# Mutating a minibinder against a Chlorobiaceae cyclase

The target was a cyclase from Chlorobiaceae, possibly a single domain of it.

Target sequence: MHIQHSVIIRKPLEEVEAYLIDISNNCVWQEDVTESGLLTDGVIGKGTKAFEVRNIMNFPLRTEWKITAYQPGSSFSFASTSSVAPYEGTFNLEAVDMSTKVTFSFTIFHSGFNALFDPFMQGIFSRRFRKNLETLMTILENS

Starting binder sequence: DIKRLIVLAEILMYIIDEDDDTFSRRIKRLARKLYHVVKRLIRIIEDGDEDEDEEEKEELLEEIEELIKELTEALKEQQ

Backbone model:
């Protein structure tokens, strides 16, 4: 299942990038994420490992992921390393005058019974990711 | 695995809470039934008294399998 959304944020690319790459911010702009953090030390880039916790029915569900590619000023990609359903994605950043266009691309690989829901879940996940990008925009534009 | 049950419960909550008519009333009814059974099984596993609850766990698993079959049929018919 693949989802892609864009938002235009009225902030310079460098400022938007700095907020996005600071993975500890994910719990601030991603609705279901209650905790996020780094598992590796050093400069954030290809090979950086991270975790996030989502609270579902009062159960903390922990996933682990890594940065698979990073081009400063342009994009970074990620993939799950520990998740019930494997996923991967990319953030693309493009300067548009004095603003930044952020494009979020995401693919999740459901299997078994859960894959039967993919045709119906496309719209639900699309609205959820669009809302998260709008929250990101609001946070950055009001800072 | 309790993690798989938690993910299934999340999917079922999305189906139940969908505001537009993406899913039929039958699908939503089956999703609510399955959600309650899955939630009960998660609760029993979380409480950690596995030896005293083994018969109830088996009954809940059988009910889950039946509801999954019914829900699968309903989803295929709507497509």
């Amino acid at each position: 299942m693949h989802i892609q959304h864009s938002v235009i944020i009225r902030k310079p690319l460098e400022e938007v990038e700095a907020y996005l790459i600071d993975i500890s911010n994910n719990c601030v702009w991603q609705e279901d994420v209650t905790e996020s953090g780094l598992l590796t030390d050093g400069v954030i880039g290809k090979g950086t490992k991270a975790f996030e916790v989502r609270n579902i029915m009062n159960f903390p569900l922990r996933t682990e992921w890594k940065i698979t590619a990073y081009q400063p000023g342009s994009s970074f990609s990620f993939a799950s390393t520990s998740s019930v359903a494997p996923y991967e994605g990319t953030f693309n950043l493009e300067a548009v005058d004095m603003s930044t266009k952020v494009t979020f691309s995401f693919t999740i690989f459901h299997s078994g019974f859960n894959a039967l829901f993919d045709p119906f879940m496309q719209g639900i996940f699309s609205r959820r990711f669009r809302k998260n990008l709008e929250t990101l925009m609001t946070i950055l534009e009001n800072s | 695995d309790i993690k798989r049950l938690i993910v299934l419960a999340e999917i079922l909550m999305y189906i139940i809470d969908e505001d537009d008519d993406t899913f039929s009333r039958r699908i939503k009814r089956l999703a609510r039934k399955l959600y309650h059974v899955v939630k009960r099984l998660i609760r029993i596993i979380e409480d950690g008294d596995e030896d005293e609850d083994e018969e109830e766990k088996e009954e809940l698993l059988e009910e889950i399998e039946e509801l999954i079959k019914e829900l699968t049929e309903a989803l295929k018919e709507q497509q």

All structures and effects on binding described here were computed rather than measured.

## Variant 1: A9E and H36R

With A9E in binder helix 1 and H36R in helix 2, predicted binding was weaker. Both introduced charged side chains, but neither the starting design nor the variant could be placed reliably on the target, so contacts offered no explanation.

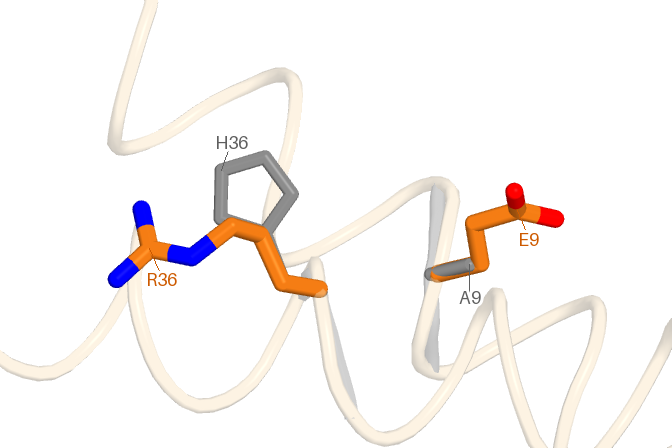
A9E and H36R, with old side chains in gray and new in orange; target residues, otherwise blue, are too distant to appear. Throughout, dashed lines are the polar contacts of just the one model drawn; only those that persist from model to model count as bonds in the text.

## Variant 2: A9G and L71H

Combining A9G with L71H in helix 3 was predicted to destabilize the complex. Glycine favors helices less than alanine, and histidine is more polar than leucine, but without a dependable pose the cause was unclear.

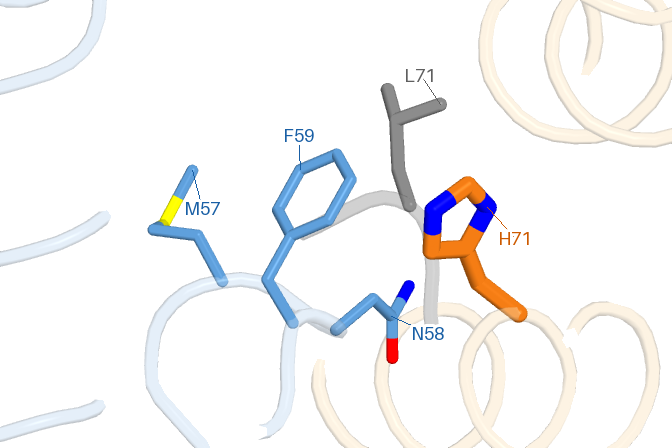
L71H with target Met57, Asn58 and Phe59.

## Variant 3: I6D and E46M

The variant carrying I6D and E46M came out behind the starting design in the prediction. Helix 1 traded a hydrophobic side chain for an acid, and helix 2 did the opposite. How the binder docked remained uncertain.

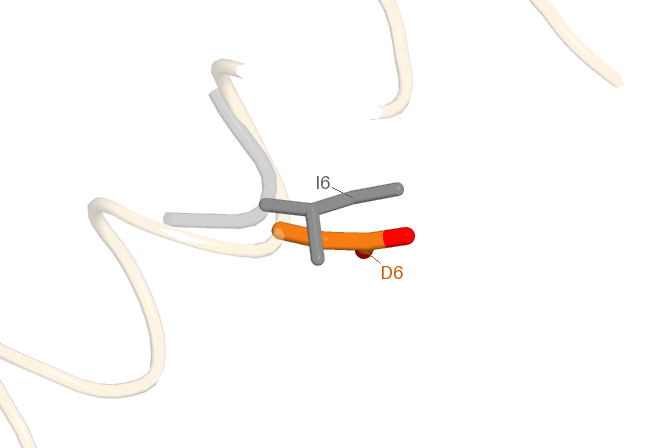
I6D, with no target residue near enough to draw.

## Variant 4: Y14W and L75M

Y14W and L75M left predicted binding about the same. The mutations preserved aromatic character in helix 1 and hydrophobic character in helix 3, and no reliable pose emerged.

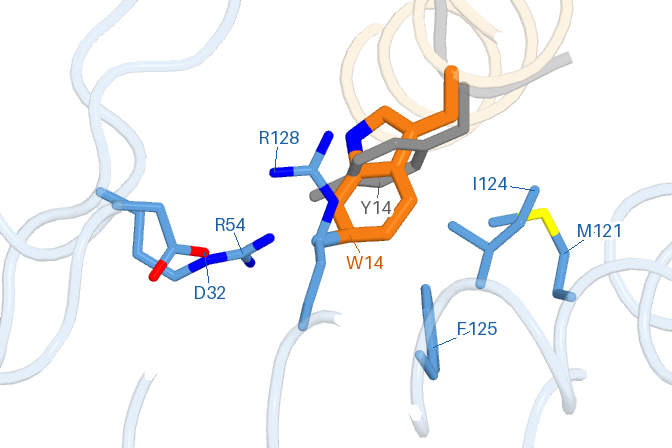
Y14W with target residues including Asp32, Met121, Ile124 and Arg128.

## Variant 5: I15S and L71M

Together, I15S and L71M weakened predicted binding. Serine removed nonpolar bulk from helix 1, which may have mattered, but the uncertain placement gave no way to separate this from the helix 3 change.

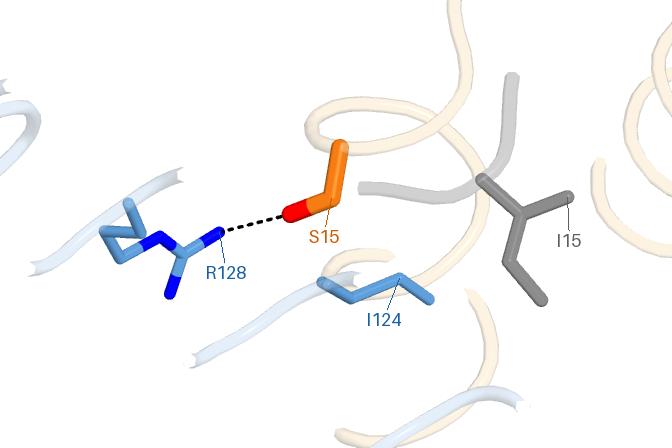
I15S with target Ile124 and Arg128.

## Variant 6: T22F and I68L

T22F and I68L also fell behind in the prediction. One put an aromatic ring in a binder loop, and the other altered side-chain branching in helix 3. No trustworthy contacts accounted for the loss.

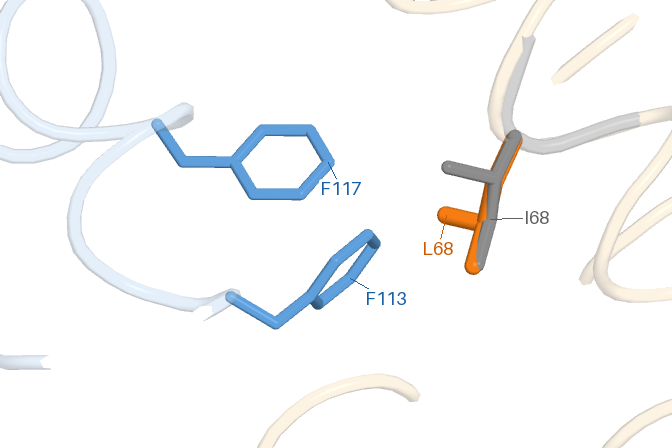
I68L with target Phe113 and Phe117.

## Variant 7: A9G and I68G

A9G and I68G came out roughly level with the starting design in the prediction. Helical glycines are usually costly, but with neither design convincingly docked, there may have been little interface to lose.

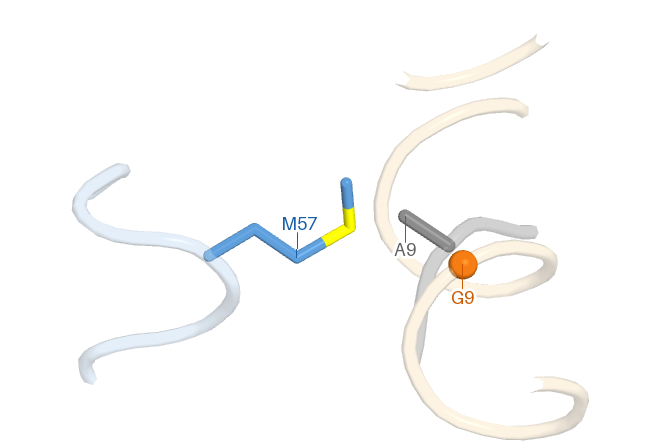
A9G with target Met57.

## Variant 8: E10G and F23W

After E10G and F23W, predicted binding was essentially unchanged. Removing an acid from helix 1 and enlarging a loop aromatic left the pose unresolved, and the starting sequence remained the best design so far.

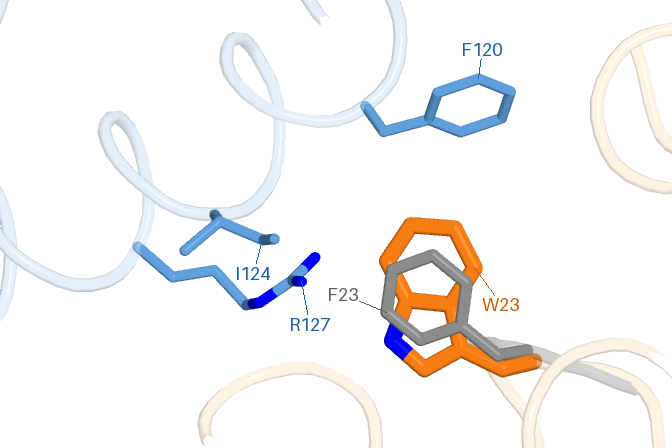
F23W with target Phe120, Ile124 and Arg127.

## Variant 9: Y14H and E46D

Y14H and E46D strengthened predicted binding, and the binder now took a defined position. In helix 1, His14 lay against target Phe120, Met121 and Ile124, a hydrophobic helical patch. In helix 2, Asp46 met target loop residue Phe59.

Both side chains were smaller than those they replaced and may have eased the fit, although there were no reliable earlier contacts to compare. Both mutations were carried forward.

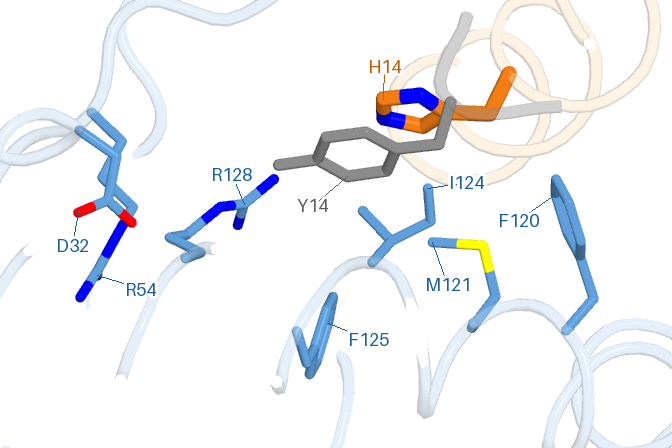
Y14H with target residues including Phe120, Met121 and Ile124.

## Variant 10: I11F and K76Y

Adding I11F and K76Y made predicted binding much stronger. In helix 1, Ile11 had touched target Asn114, Phe117 and Met121; Phe11 kept these partners and also reached His110 and Phe125. In helix 3, Lys76 had lacked a consistent partner, whereas Tyr76 rested against target Phe120. The new rings plausibly suited this aromatic surface by covering more of it.

The pose also shifted. Binder Arg4 gained a hydrogen bond to target Ser111 and a backbone hydrogen bond with Asn114, and binder Ile6 met target Leu61. Meanwhile, binder His14 and Ile15 lost target Phe120, and Ile15 also lost Phe117. Neither mutation could be credited alone, and this variant became the best design so far.

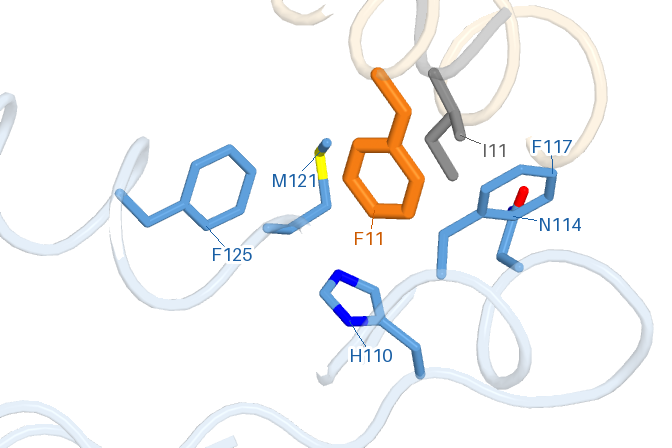
I11F with target His110, Asn114, Phe117, Met121 and Phe125.

## Variant 11: I15S and I42L

I15S and I42L were predicted to destabilize the complex severely. Binder Ile15 had packed against target Met121, while Ile42 in helix 2 had only grazed target Met57. The variant had no reliable pose. A small polar serine probably suited the methionine poorly, which would agree with variant 5, although I15S was never tested alone.

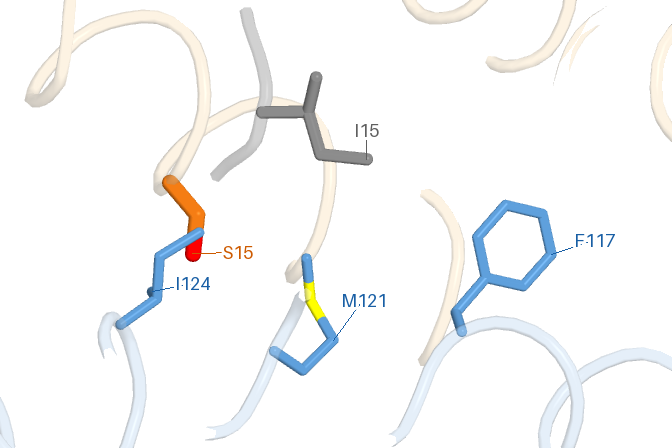
I15S, overlaid on the earlier pose, with target Phe117, Met121 and Ile124.

## Variant 12: H14Y and T72L

With H14Y and T72L, the design came out ahead in the prediction. Binder His14 had touched target Ile124 and hydrogen-bonded to Arg128. Tyr14 retained both interactions, added a hydrogen bond to target Asp32, and packed against Met121, Phe125 and Arg128. Its ring and hydroxyl apparently matched a hydrophobic site with a polar rim.

In helix 3, Thr72 had only brushed target Leu116, whereas the larger, nonpolar Leu72 engaged Leu116, Phe117 and Phe120. Binder Ile68 also gained target Phe117, while binder Met13 lost its packing against target Met57.

Both mutations were kept in the best design so far. Restoring the original tyrosine illustrated why the gain in variant 9 could not be read as a general preference for histidine: the accompanying mutation and the surrounding interface both differed.

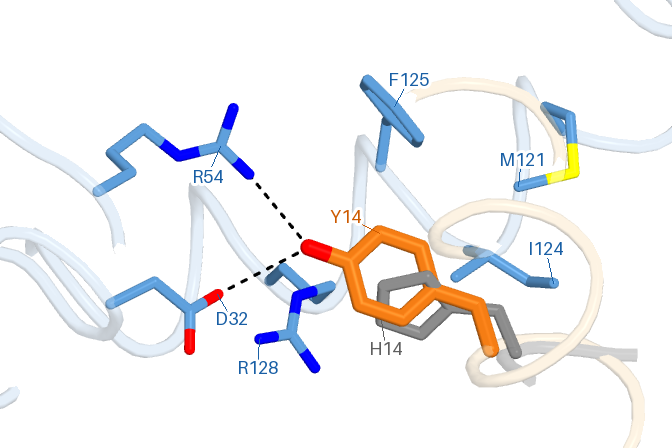
H14Y with target residues including Asp32, Met121, Phe125 and Arg128.

## Variant 13: V7T and E10W

Predicted binding was far weaker with V7T and E10W. In helix 1, Val7 had contacted target Val84 and Asn114. Binder Glu10 had formed a salt bridge with target Arg54 and touched Ile56, despite lying near the like-charged Asp32.

The variant could no longer be placed with confidence. Loss of the salt bridge, the bulk of tryptophan or the polarity of threonine could each have contributed.

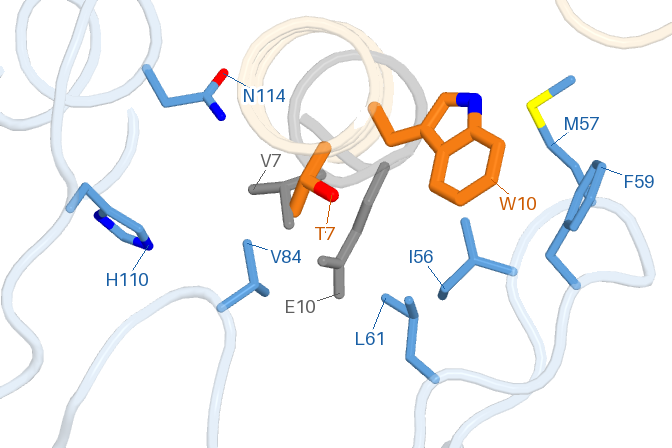
V7T and E10W, overlaid on the earlier pose, with target residues including Ile56, Val84 and Asn114.

## Variant 14: I16M and E65L

I16M and E65L made no appreciable difference to predicted binding and were not kept. Neither position, in helices 1 and 3 respectively, held a steady target contact before or after, so the added leucine apparently had nothing to grip.

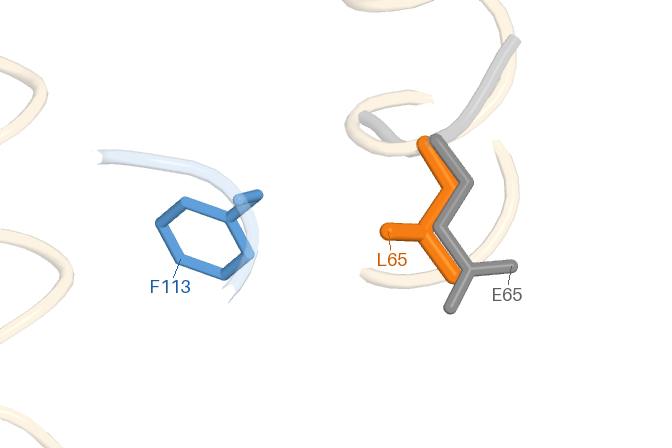
E65L with target Phe113.

## Variant 15: M13L and T22V

M13L and T22V roughly tied with the best design so far in the prediction. In helix 1, Met13 had lightly touched target Ile56 and Met57, and Leu13 grazed only Met57. Binder loop residue 22 lost its faint contact with target Arg127.

Binder Tyr14 also lost its hydrogen bond to target Asp32 and its packing against Met121, suggesting that these interactions were dispensable. Neither mutation was retained.

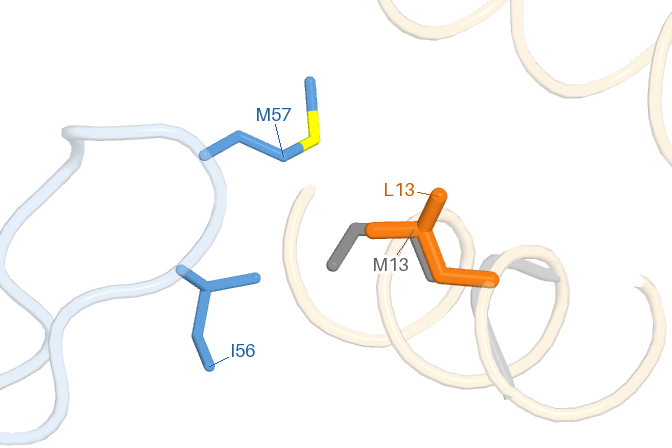
M13L with target Ile56 and Met57.

## Variant 16: M13L and D51G

Pairing M13L with D51G was predicted neither to stabilize nor to destabilize the complex appreciably. Binder Leu13 again skimmed target Met57, and loop position 51 had no lasting target contact as either residue. Both sites appeared peripheral, and the pair was dropped.

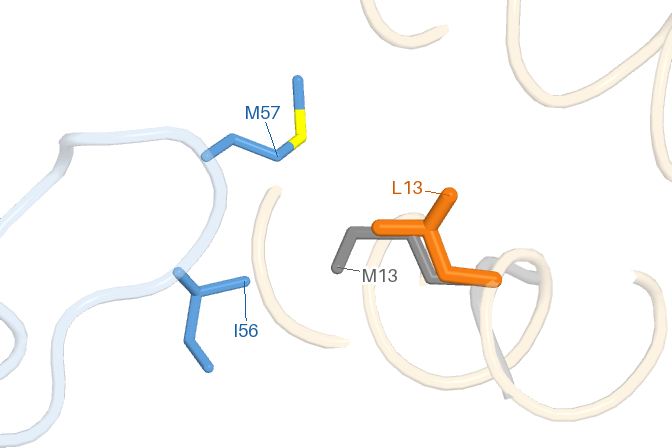
M13L beside target Ile56 and Met57.

## Variant 17: L8G and D46W

L8G and D46W put the design far behind in the prediction. In helix 1, Leu8 had nestled against target Phe113 and Phe117, whereas Gly8 merely brushed Asn114. Binder Phe11 and Ile68 also lost target Phe117, and binder Val7 lost target Asn114.

Binder Trp46 still contacted target Phe59, as Asp46 had. Removal of the leucine was therefore the likelier cause, perhaps because it also supported neighboring contacts.

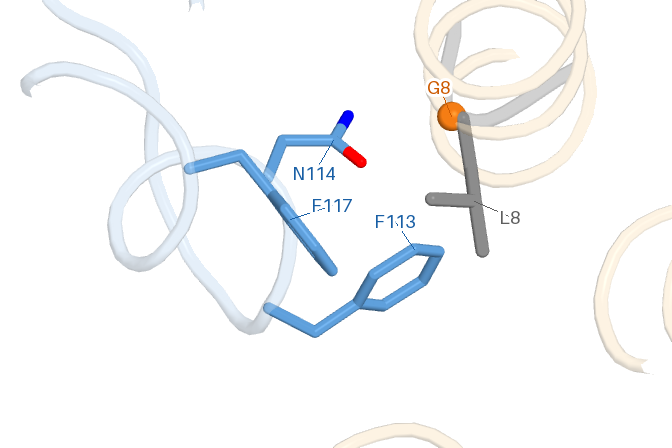
L8G with target Phe113, Asn114 and Phe117.

## Variant 18: L8V and Y76F

L8V and Y76F greatly weakened predicted binding, leaving no dependable pose. Binder Leu8 had contacted target Phe113 and Phe117, and binder Tyr76 had contacted target Phe120. Valine is shorter than leucine and less favorable in helices, so a need for leucine's reach would fit both mutations at position 8. Loss of the tyrosine hydroxyl could not be excluded as a cause.

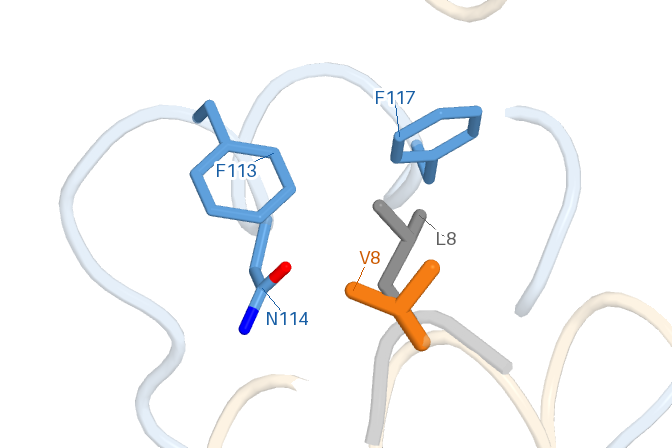
L8V, overlaid on the earlier pose, with target Phe113, Asn114 and Phe117.

## The resulting design: I11F, E46D, T72L and K76Y

Variant 12 was the best overall, with a confidently modelled interface and far stronger predicted binding than the starting design.

Final binder sequence: DIKRLIVLAEFLMYIIDEDDDTFSRRIKRLARKLYHVVKRLIRIIDDGDEDEDEEEKEELLEEIEELIKELLEALYEQQ

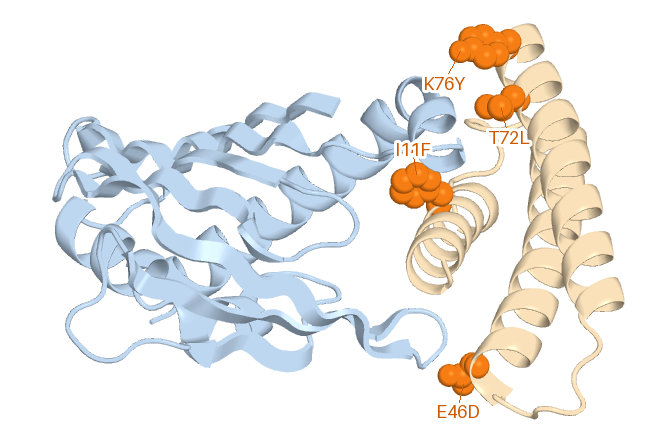
The final complex, with the target in pale blue, the binder in pale orange and side chains differing from the start as orange spheres.

The predictions favored broad hydrophobic coverage of the target's helical surface from Phe113 to Phe125. Binder helix 1 supplied aliphatic Leu8 and Ile15 around aromatic Phe11. Helix 3 extended the coverage with aliphatic Ile68, Leu71, Leu72 and Leu75, and with the Tyr76 ring against target Phe120. On a second patch, binder Ile6, Ile42 and Asp46 met target Phe59.

At the polar rim, the favored design placed acidic Glu10 and Glu18 against target Arg54 and Arg127, respectively, and a hydrogen-bonding aromatic, Tyr14, beside target Arg128. Although mutations were only tested in pairs, the predictions argued against shortening binder Leu8, making Ile15 small and polar, or combining a polar residue at position 7 with a bulky, uncharged one at position 10. Changes at positions with little or no target contact in either form brought no predicted gain.